The target, a GFA family protein from Vibrio rumoiensis: MIQAQCHCGNIKLQLPKLTDTMTCCNCSICARYAALWGYYLQPEIEISVGEYGSRQYCRGDREILFHCCNQCGCVTHYSAIDVSPTSRVAVNYRMLEPQLIKELAIRYFDGANTFKVVEKVQFTGLL

The starting binder, a 113-residue nanobody: DVQLQASGGGSVQAGGSLRLSCVASQNDIFDFGAGWYRQVPGSQRERVALIVDSSTDYAGSVEGRFTISRDNAKNSIYLQMNNLKPEDSAVYYCRAYVYRSYWGQGTQVTVSS

Predicted structure:
């Protein structure tokens, strides 16, 4: 199992494996979060929320909820609005230790316009 | 605009096999999550199979009989359906899921006893 957490540790995620790549989307919300998404089925991961709780944000025309820590503000993952045992979840790979992800390729996805992967590059930790 | 086209449906006797295909108009669209759903008239669309990264998930009624796969070089996902039963008769829809869903037009599967 691989562990991820928000900066203060209030939200913790247990992952079965690293995904093959991580995705950087340029849509308006993903750009502002500066997130690197790894995709899982909901039952594959375990998420715990500590005493400070979490907050969710839903864009009006999207079918997903972004989750963030009430203490440190990290955006840790997003989930389906109607969570089911088979829902997709996206984990923000910035919540993993940088050395765990340093060899993963980043897929640059143009979610704002073309819905195409436009580039894949090695993650250097400087992005 | 993302367009998905499903094909491969048809009529088959119980115990037979079919392979459904779904082709996307854009590269890489199935990499973020994809699946097959089915619907009979008068019912809600139900999940059949999902694929996310390298993980798969199946409805209990089809587990062991159906297999979802993805071929990124062909911008396609597939559903191999073996040991078909009359209750598998439905319109089958493919889905690509990014931050919203894109659906194919459906392909009819009819299984006779």

The nanobody's CDR1 loop lay against target Arg107, Phe109 and Phe115. CDR2 covered target Tyr39 to Leu41 and the charged Lys17 and Glu44, while CDR3 met target Arg88 and the loop around Arg62. Numbering is sequential along each chain and follows no antibody scheme. All structures and changes in binding were computed, and none was confirmed by measurement.

## Mutant 1: p.Asp57Asn + p.Tyr99Ser

In CDR2, Asp57 grazed target Leu41 and Thr86; in CDR3, Tyr99 rested on target Arg62 and Ile64. The mutant behaved in prediction as a severely compromised binder. It had no reliable pose. Losing the aromatic ring may have mattered, but neither substitution was tested alone.

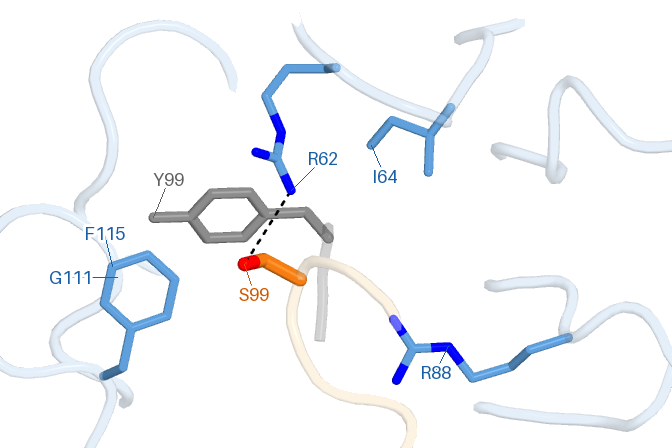
Binder p.Tyr99Ser, with the old side chain gray, the new one orange, and target residues including Arg62 and Ile64 blue. Dashes in these pictures mark polar contacts in a single prediction; the discussion ignores those that don't recur across predictions.

## Mutant 2: p.Phe32Leu + p.Ser55Tyr

Phe32 of CDR1 sat among target Thr23, Tyr39, Arg107 and Phe109, and Ser55 of CDR2 hydrogen-bonded to target Glu44. With both replaced, the complex was predicted to be far less stable. Its geometry was uncertain: leucine may have underfilled one site, or tyrosine crowded the other.

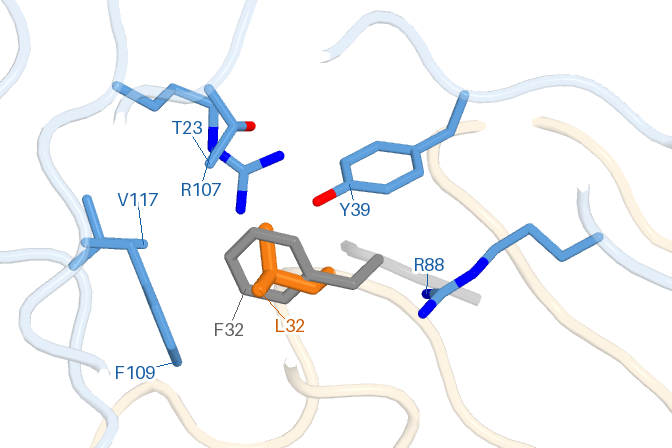
Binder p.Phe32Leu among target Thr23, Tyr39, Arg107 and Phe109.

## Mutant 3: p.Ser54Val

Ser54 of CDR2 hydrogen-bonded to target Lys17. Valine here greatly weakened computed binding. No dependable pose emerged, but a branched, nonpolar group plausibly suited this charged patch poorly.

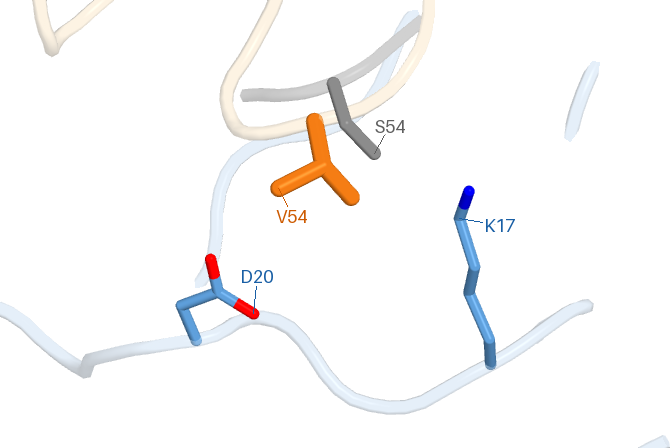
Binder p.Ser54Val beside target Lys17 and Asp20.

## Mutant 4: p.Tyr97Phe

Tyr97 of CDR3 lay against target Arg88 and hydrogen-bonded to it through the backbone. With phenylalanine, binding was expected to be comparable, and the working design stayed unchanged. Both contacts survived, and binder Phe32 also reached target Val117. The hydroxyl seemed dispensable.

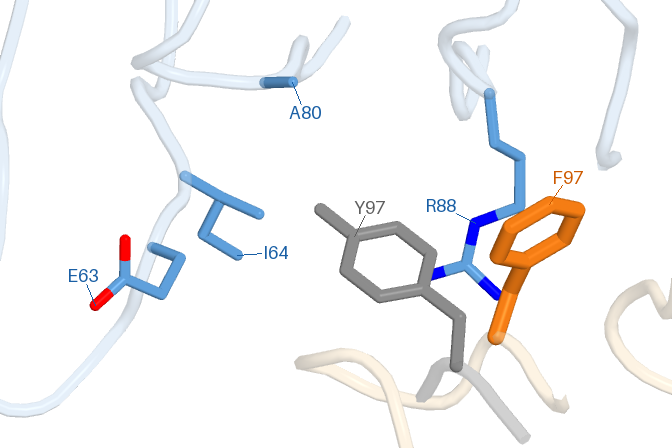
Binder p.Tyr97Phe near target Ile64 and Arg88.

## Mutant 5: p.Ser55Gln

Binder Ser55, the partner of target Glu44, was now replaced alone. The modelled mutant bound far less favorably than the working design. It could not be placed reliably, and since glutamine can also form hydrogen bonds, the cause remained unclear.

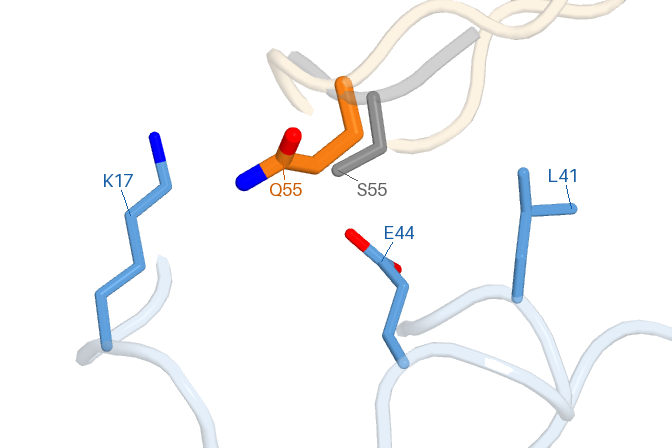
Binder p.Ser55Gln with target Lys17, Leu41 and Glu44.

## Mutant 6: p.Tyr102Lys

Tyr102 of CDR3 leaned on target Phe115. The mutant was predicted to be a much poorer binder. Its pose was unresolved; a flexible, charged chain probably could not replace the packing between two rings.

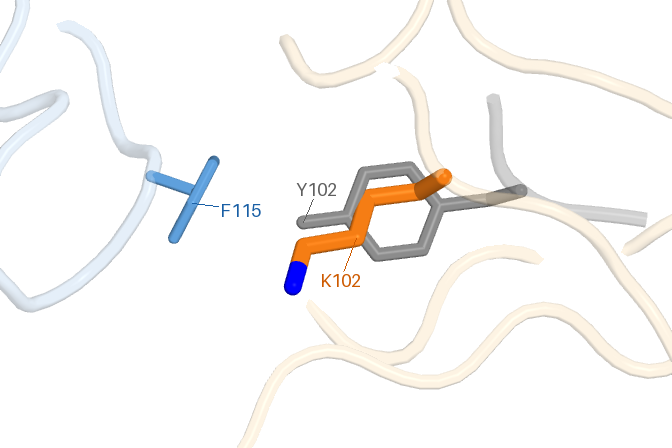
Binder p.Tyr102Lys beside target Phe115.

## Mutant 7: p.Asp28Glu

Asp28 of CDR1 touched target Val117. With glutamate, the complex was predicted to be more stable, and this became the working design.

Glu28 kept that contact, formed salt bridges with target Arg107 and Lys120, and bonded to the same arginine through its backbone. Binder Asn27 gained a hydrogen bond to the backbone of target Val117. The extra methylene likely brought the carboxylate within reach of the positive charges.

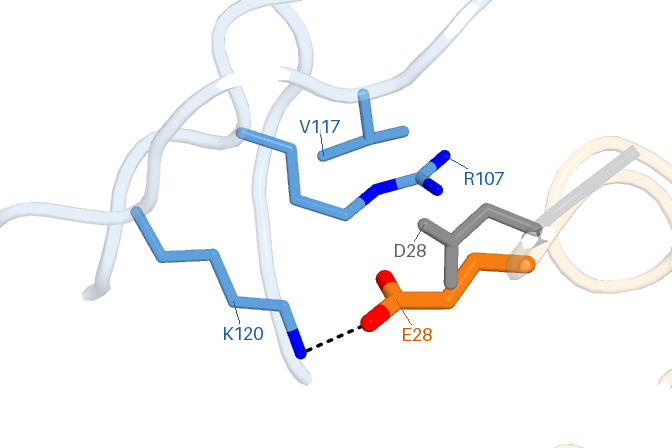
Binder p.Asp28Glu with target Arg107, Val117 and Lys120.

## Mutant 8: p.Arg100Asn

Arg100 of CDR3 lay against target Glu63. Asparagine sharply weakened predicted binding. No trustworthy pose remained, perhaps because the short, neutral amide offered neither the reach nor the charge to complement glutamate.

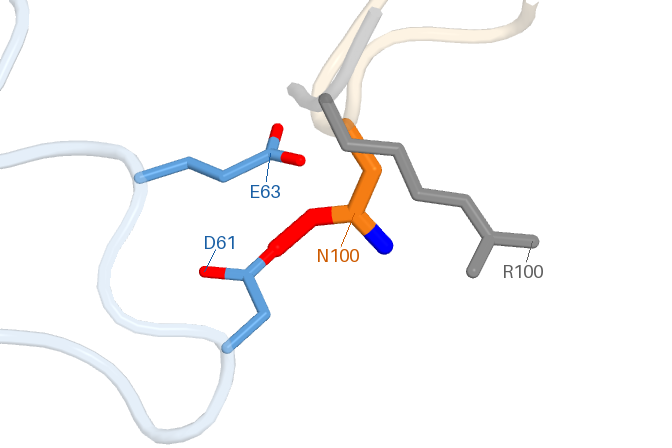
Binder p.Arg100Asn near target Asp61 and Glu63.

## Mutant 9: p.Val52Leu + p.Val98Ala

Val52 of CDR2 fitted against target Tyr39, Tyr40 and Leu41. Val98 of CDR3 touched target Phe109, its backbone bonded to target Arg88. After both substitutions, binding was expected to be far poorer. Without a settled pose, crowding by leucine and a gap left by alanine were both possible causes.

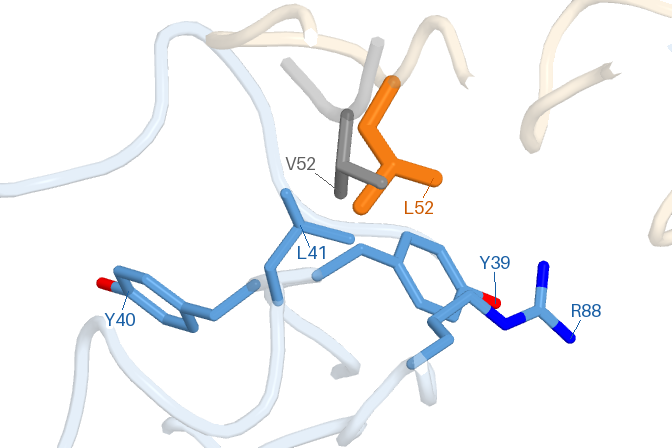
Binder p.Val52Leu against target Tyr39, Tyr40 and Leu41.

## Mutant 10: p.Ile29Met

In the working design, Ile29 of CDR1 contacted target Phe109. The modelled mutant bound much less favorably. Its placement was uncertain. As methionine is also nonpolar, isoleucine's compact, branched shape may have been what counted.

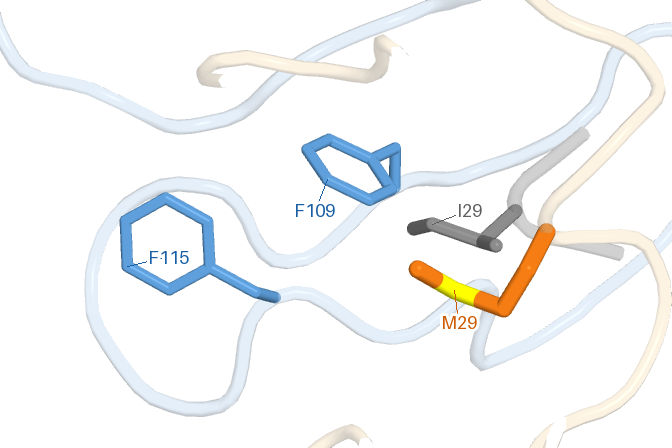
Binder p.Ile29Met near target Phe109 and Phe115.

## Mutant 11: p.Ser55Arg

Binder Ser55 still hydrogen-bonded to target Glu44. The arginine mutant behaved as an improved binder in prediction and became the working design.

Arg55 formed a salt bridge with target Glu44, lay along target Lys17 and Tyr40, and hydrogen-bonded to the backbone of target Tyr39. Binder Tyr37 and Asp57 gained contacts with target Thr86 and Leu41 respectively, while binder Ser54 and Ser101 lost hydrogen bonds. Length combined with positive charge probably supplied what glutamine had not.

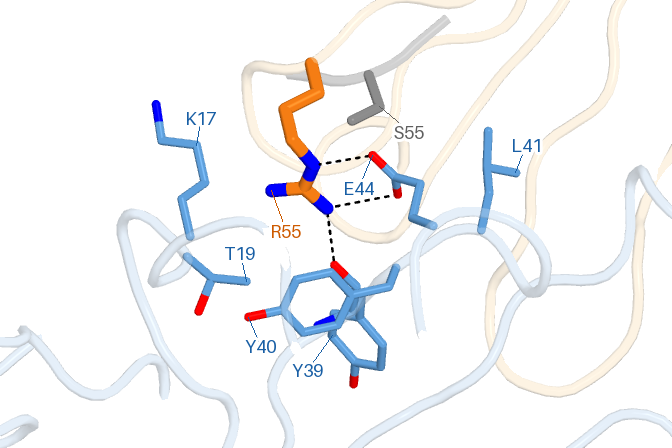
Binder p.Ser55Arg with target Lys17, Tyr39, Tyr40 and Glu44.

## Mutant 12: p.Glu28Gly + p.Tyr97Asp

By now binder Glu28 touched only target Val117, without its salt bridges. Binder Tyr97 engaged target Arg88 and hydrogen-bonded to the backbone of target Thr86. The doubly substituted complex was predicted to be more stable, and both changes were carried forward.

The Gly28 backbone bonded to target Arg107, against which binder Asp31 now also packed. Asp97 kept only the backbone bond to target Arg88. Glycine may have let CDR1 settle, or aspartate complemented the nearby arginine, although it formed no salt bridge. Neither could be credited alone.

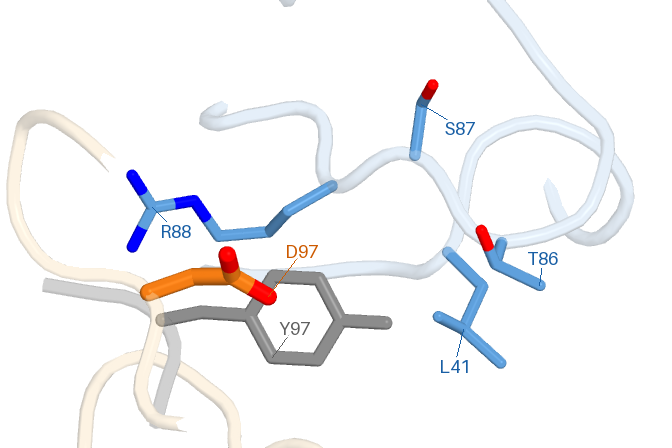
Binder p.Tyr97Asp near target Thr86 and Arg88.

## Mutant 13: p.Gln26Gly + p.Arg55Gln

Gln26 of CDR1 touched target Lys116, and binder Arg55 paired with target Glu44. Together the substitutions greatly weakened computed binding. Gly26 only brushed target Phe115. Gln55 still met target Lys17 and Glu44 but lost the salt bridge and the contacts with target Tyr39 and Tyr40. Those losses likely contributed, though glycine's share was unknown.

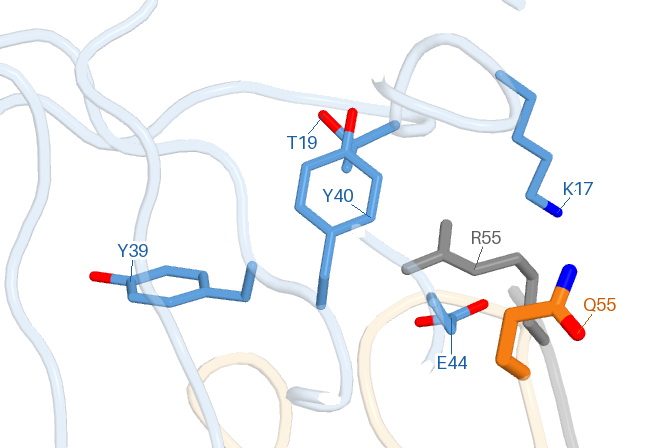
Binder p.Arg55Gln with target Lys17, Tyr39 and Glu44.

## Mutant 14: p.Gly28Asp

The backbone of binder Gly28 bonded to target Arg107. With the original aspartate restored, binding was expected to be poorer. Asp28 touched target Val117 but lost that bond, and binder Asn27 and Val2 released target Val117 and Phe115 respectively. Aspartate perhaps had neither glycine's flexibility nor glutamate's reach.

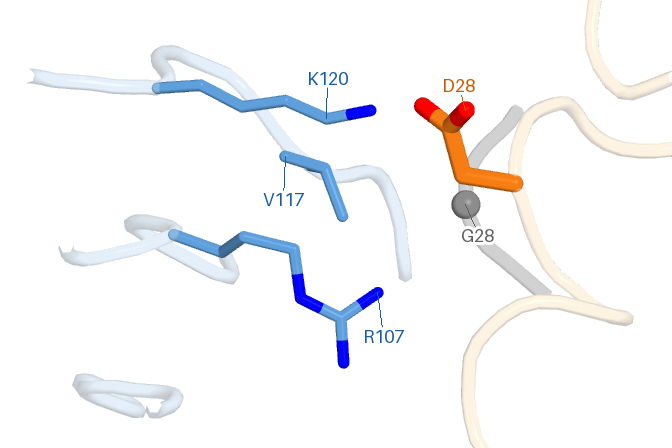
Binder p.Gly28Asp with target Arg107, Val117 and Lys120.

## Mutant 15: p.Asp53Val

Asp53 of CDR2 touched target Thr19 and Asp20, bonding to the latter's backbone despite their like charges. The modelled mutant bound far less favorably than the working design. No credible pose emerged; the polar contact may have been worth more than relief from repulsion.

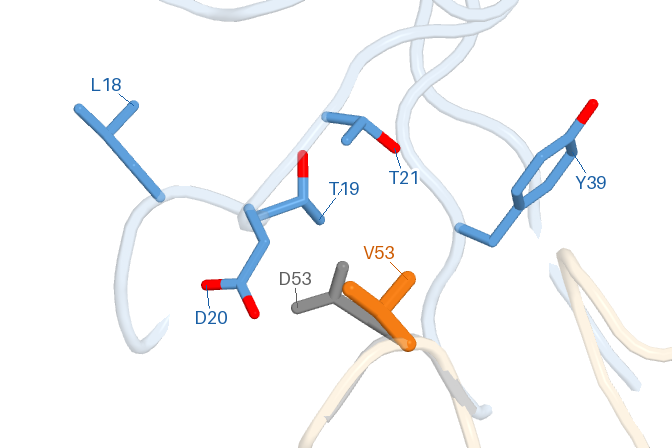
Binder p.Asp53Val, laid onto the earlier design's pose, near target Thr19 and Asp20.

## Mutant 16: p.Gln26Glu

Binder Gln26 rested on target Lys116. The mutant was predicted to be a weaker binder. Glu26 kept the contact and added a salt bridge to that lysine, while binder Tyr99 lost touch with target Phe115. The contacts did not clearly explain the result, although exposed ion pairs often contribute little.

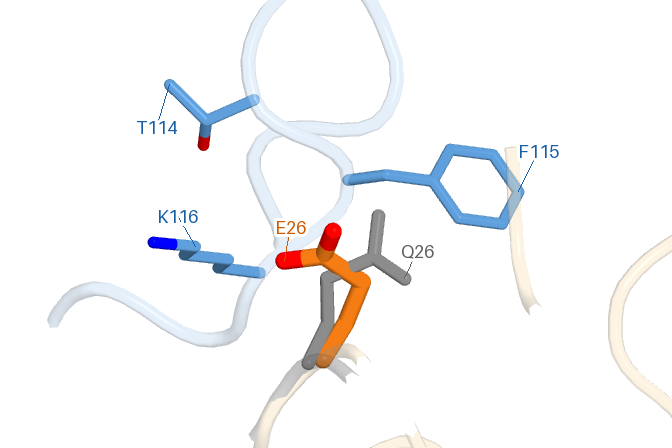
Binder p.Gln26Glu beside target Thr114, Phe115 and Lys116.

## Mutant 17: p.Arg55Asp + p.Val98Ser

Binder Arg55 paired with target Glu44, and binder Val98 lay against target Phe109 and Phe115. With both replaced, the complex was predicted to be far less stable. Its arrangement was uncertain. Aspartate may have repelled the glutamate, or serine left the aromatic rings poorly covered.

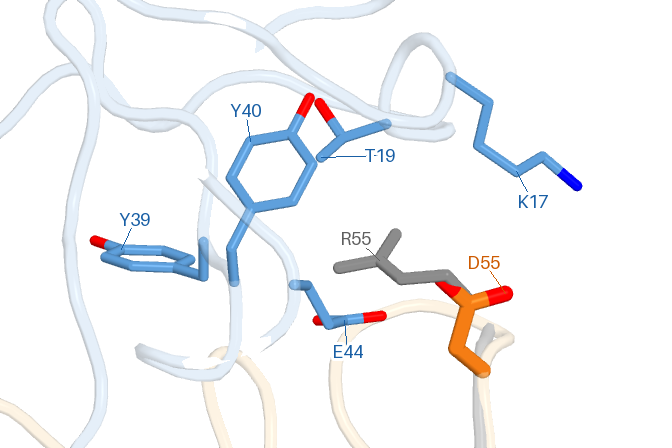
Binder p.Arg55Asp, laid onto the earlier design's pose, near target Lys17, Tyr40 and Glu44.

## The resulting design and its site

The best design overall was mutant 12: DVQLQASGGGSVQAGGSLRLSCVASQNGIFDFGAGWYRQVPGSQRERVALIVDSRTDYAGSVEGRFTISRDNAKNSIYLQMNNLKPEDSAVYYCRADVYRSYWGQGTQVTVSS

It carried p.Asp28Gly + p.Ser55Arg + p.Tyr97Asp and was predicted to bind far better than the starting nanobody, through a confidently modelled interface.

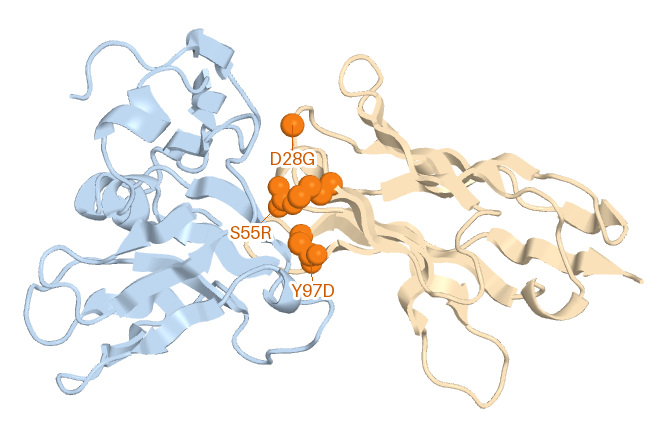
The final complex, with the target pale blue, the binder pale orange and side chains that differ from the start as orange spheres.

The predictions favored a closely fitted nonpolar core: binder Phe32 and Val52 around target Tyr39, binder Ile29, Val98 and Tyr102 around target Phe115, and binder Tyr99 on target Arg62 and Ile64. Replacing binder Ile29 or Tyr102 alone was costly; the others were changed only in pairs.

Around that core, they favored a long, positive side chain at binder position 55, facing target Glu44, and retention of binder Arg100, Asp53, Ser54 and Gln26. Binder position 28 did better with glycine or glutamate than with aspartate. Position 97 tolerated aromatic or acidic residues, each keeping the backbone bond to target Arg88. In the binder, the predictions argued against valine at 53 or 54, glutamine at 55, asparagine at 100, and glutamate at 26, even though that last substitution added a salt bridge.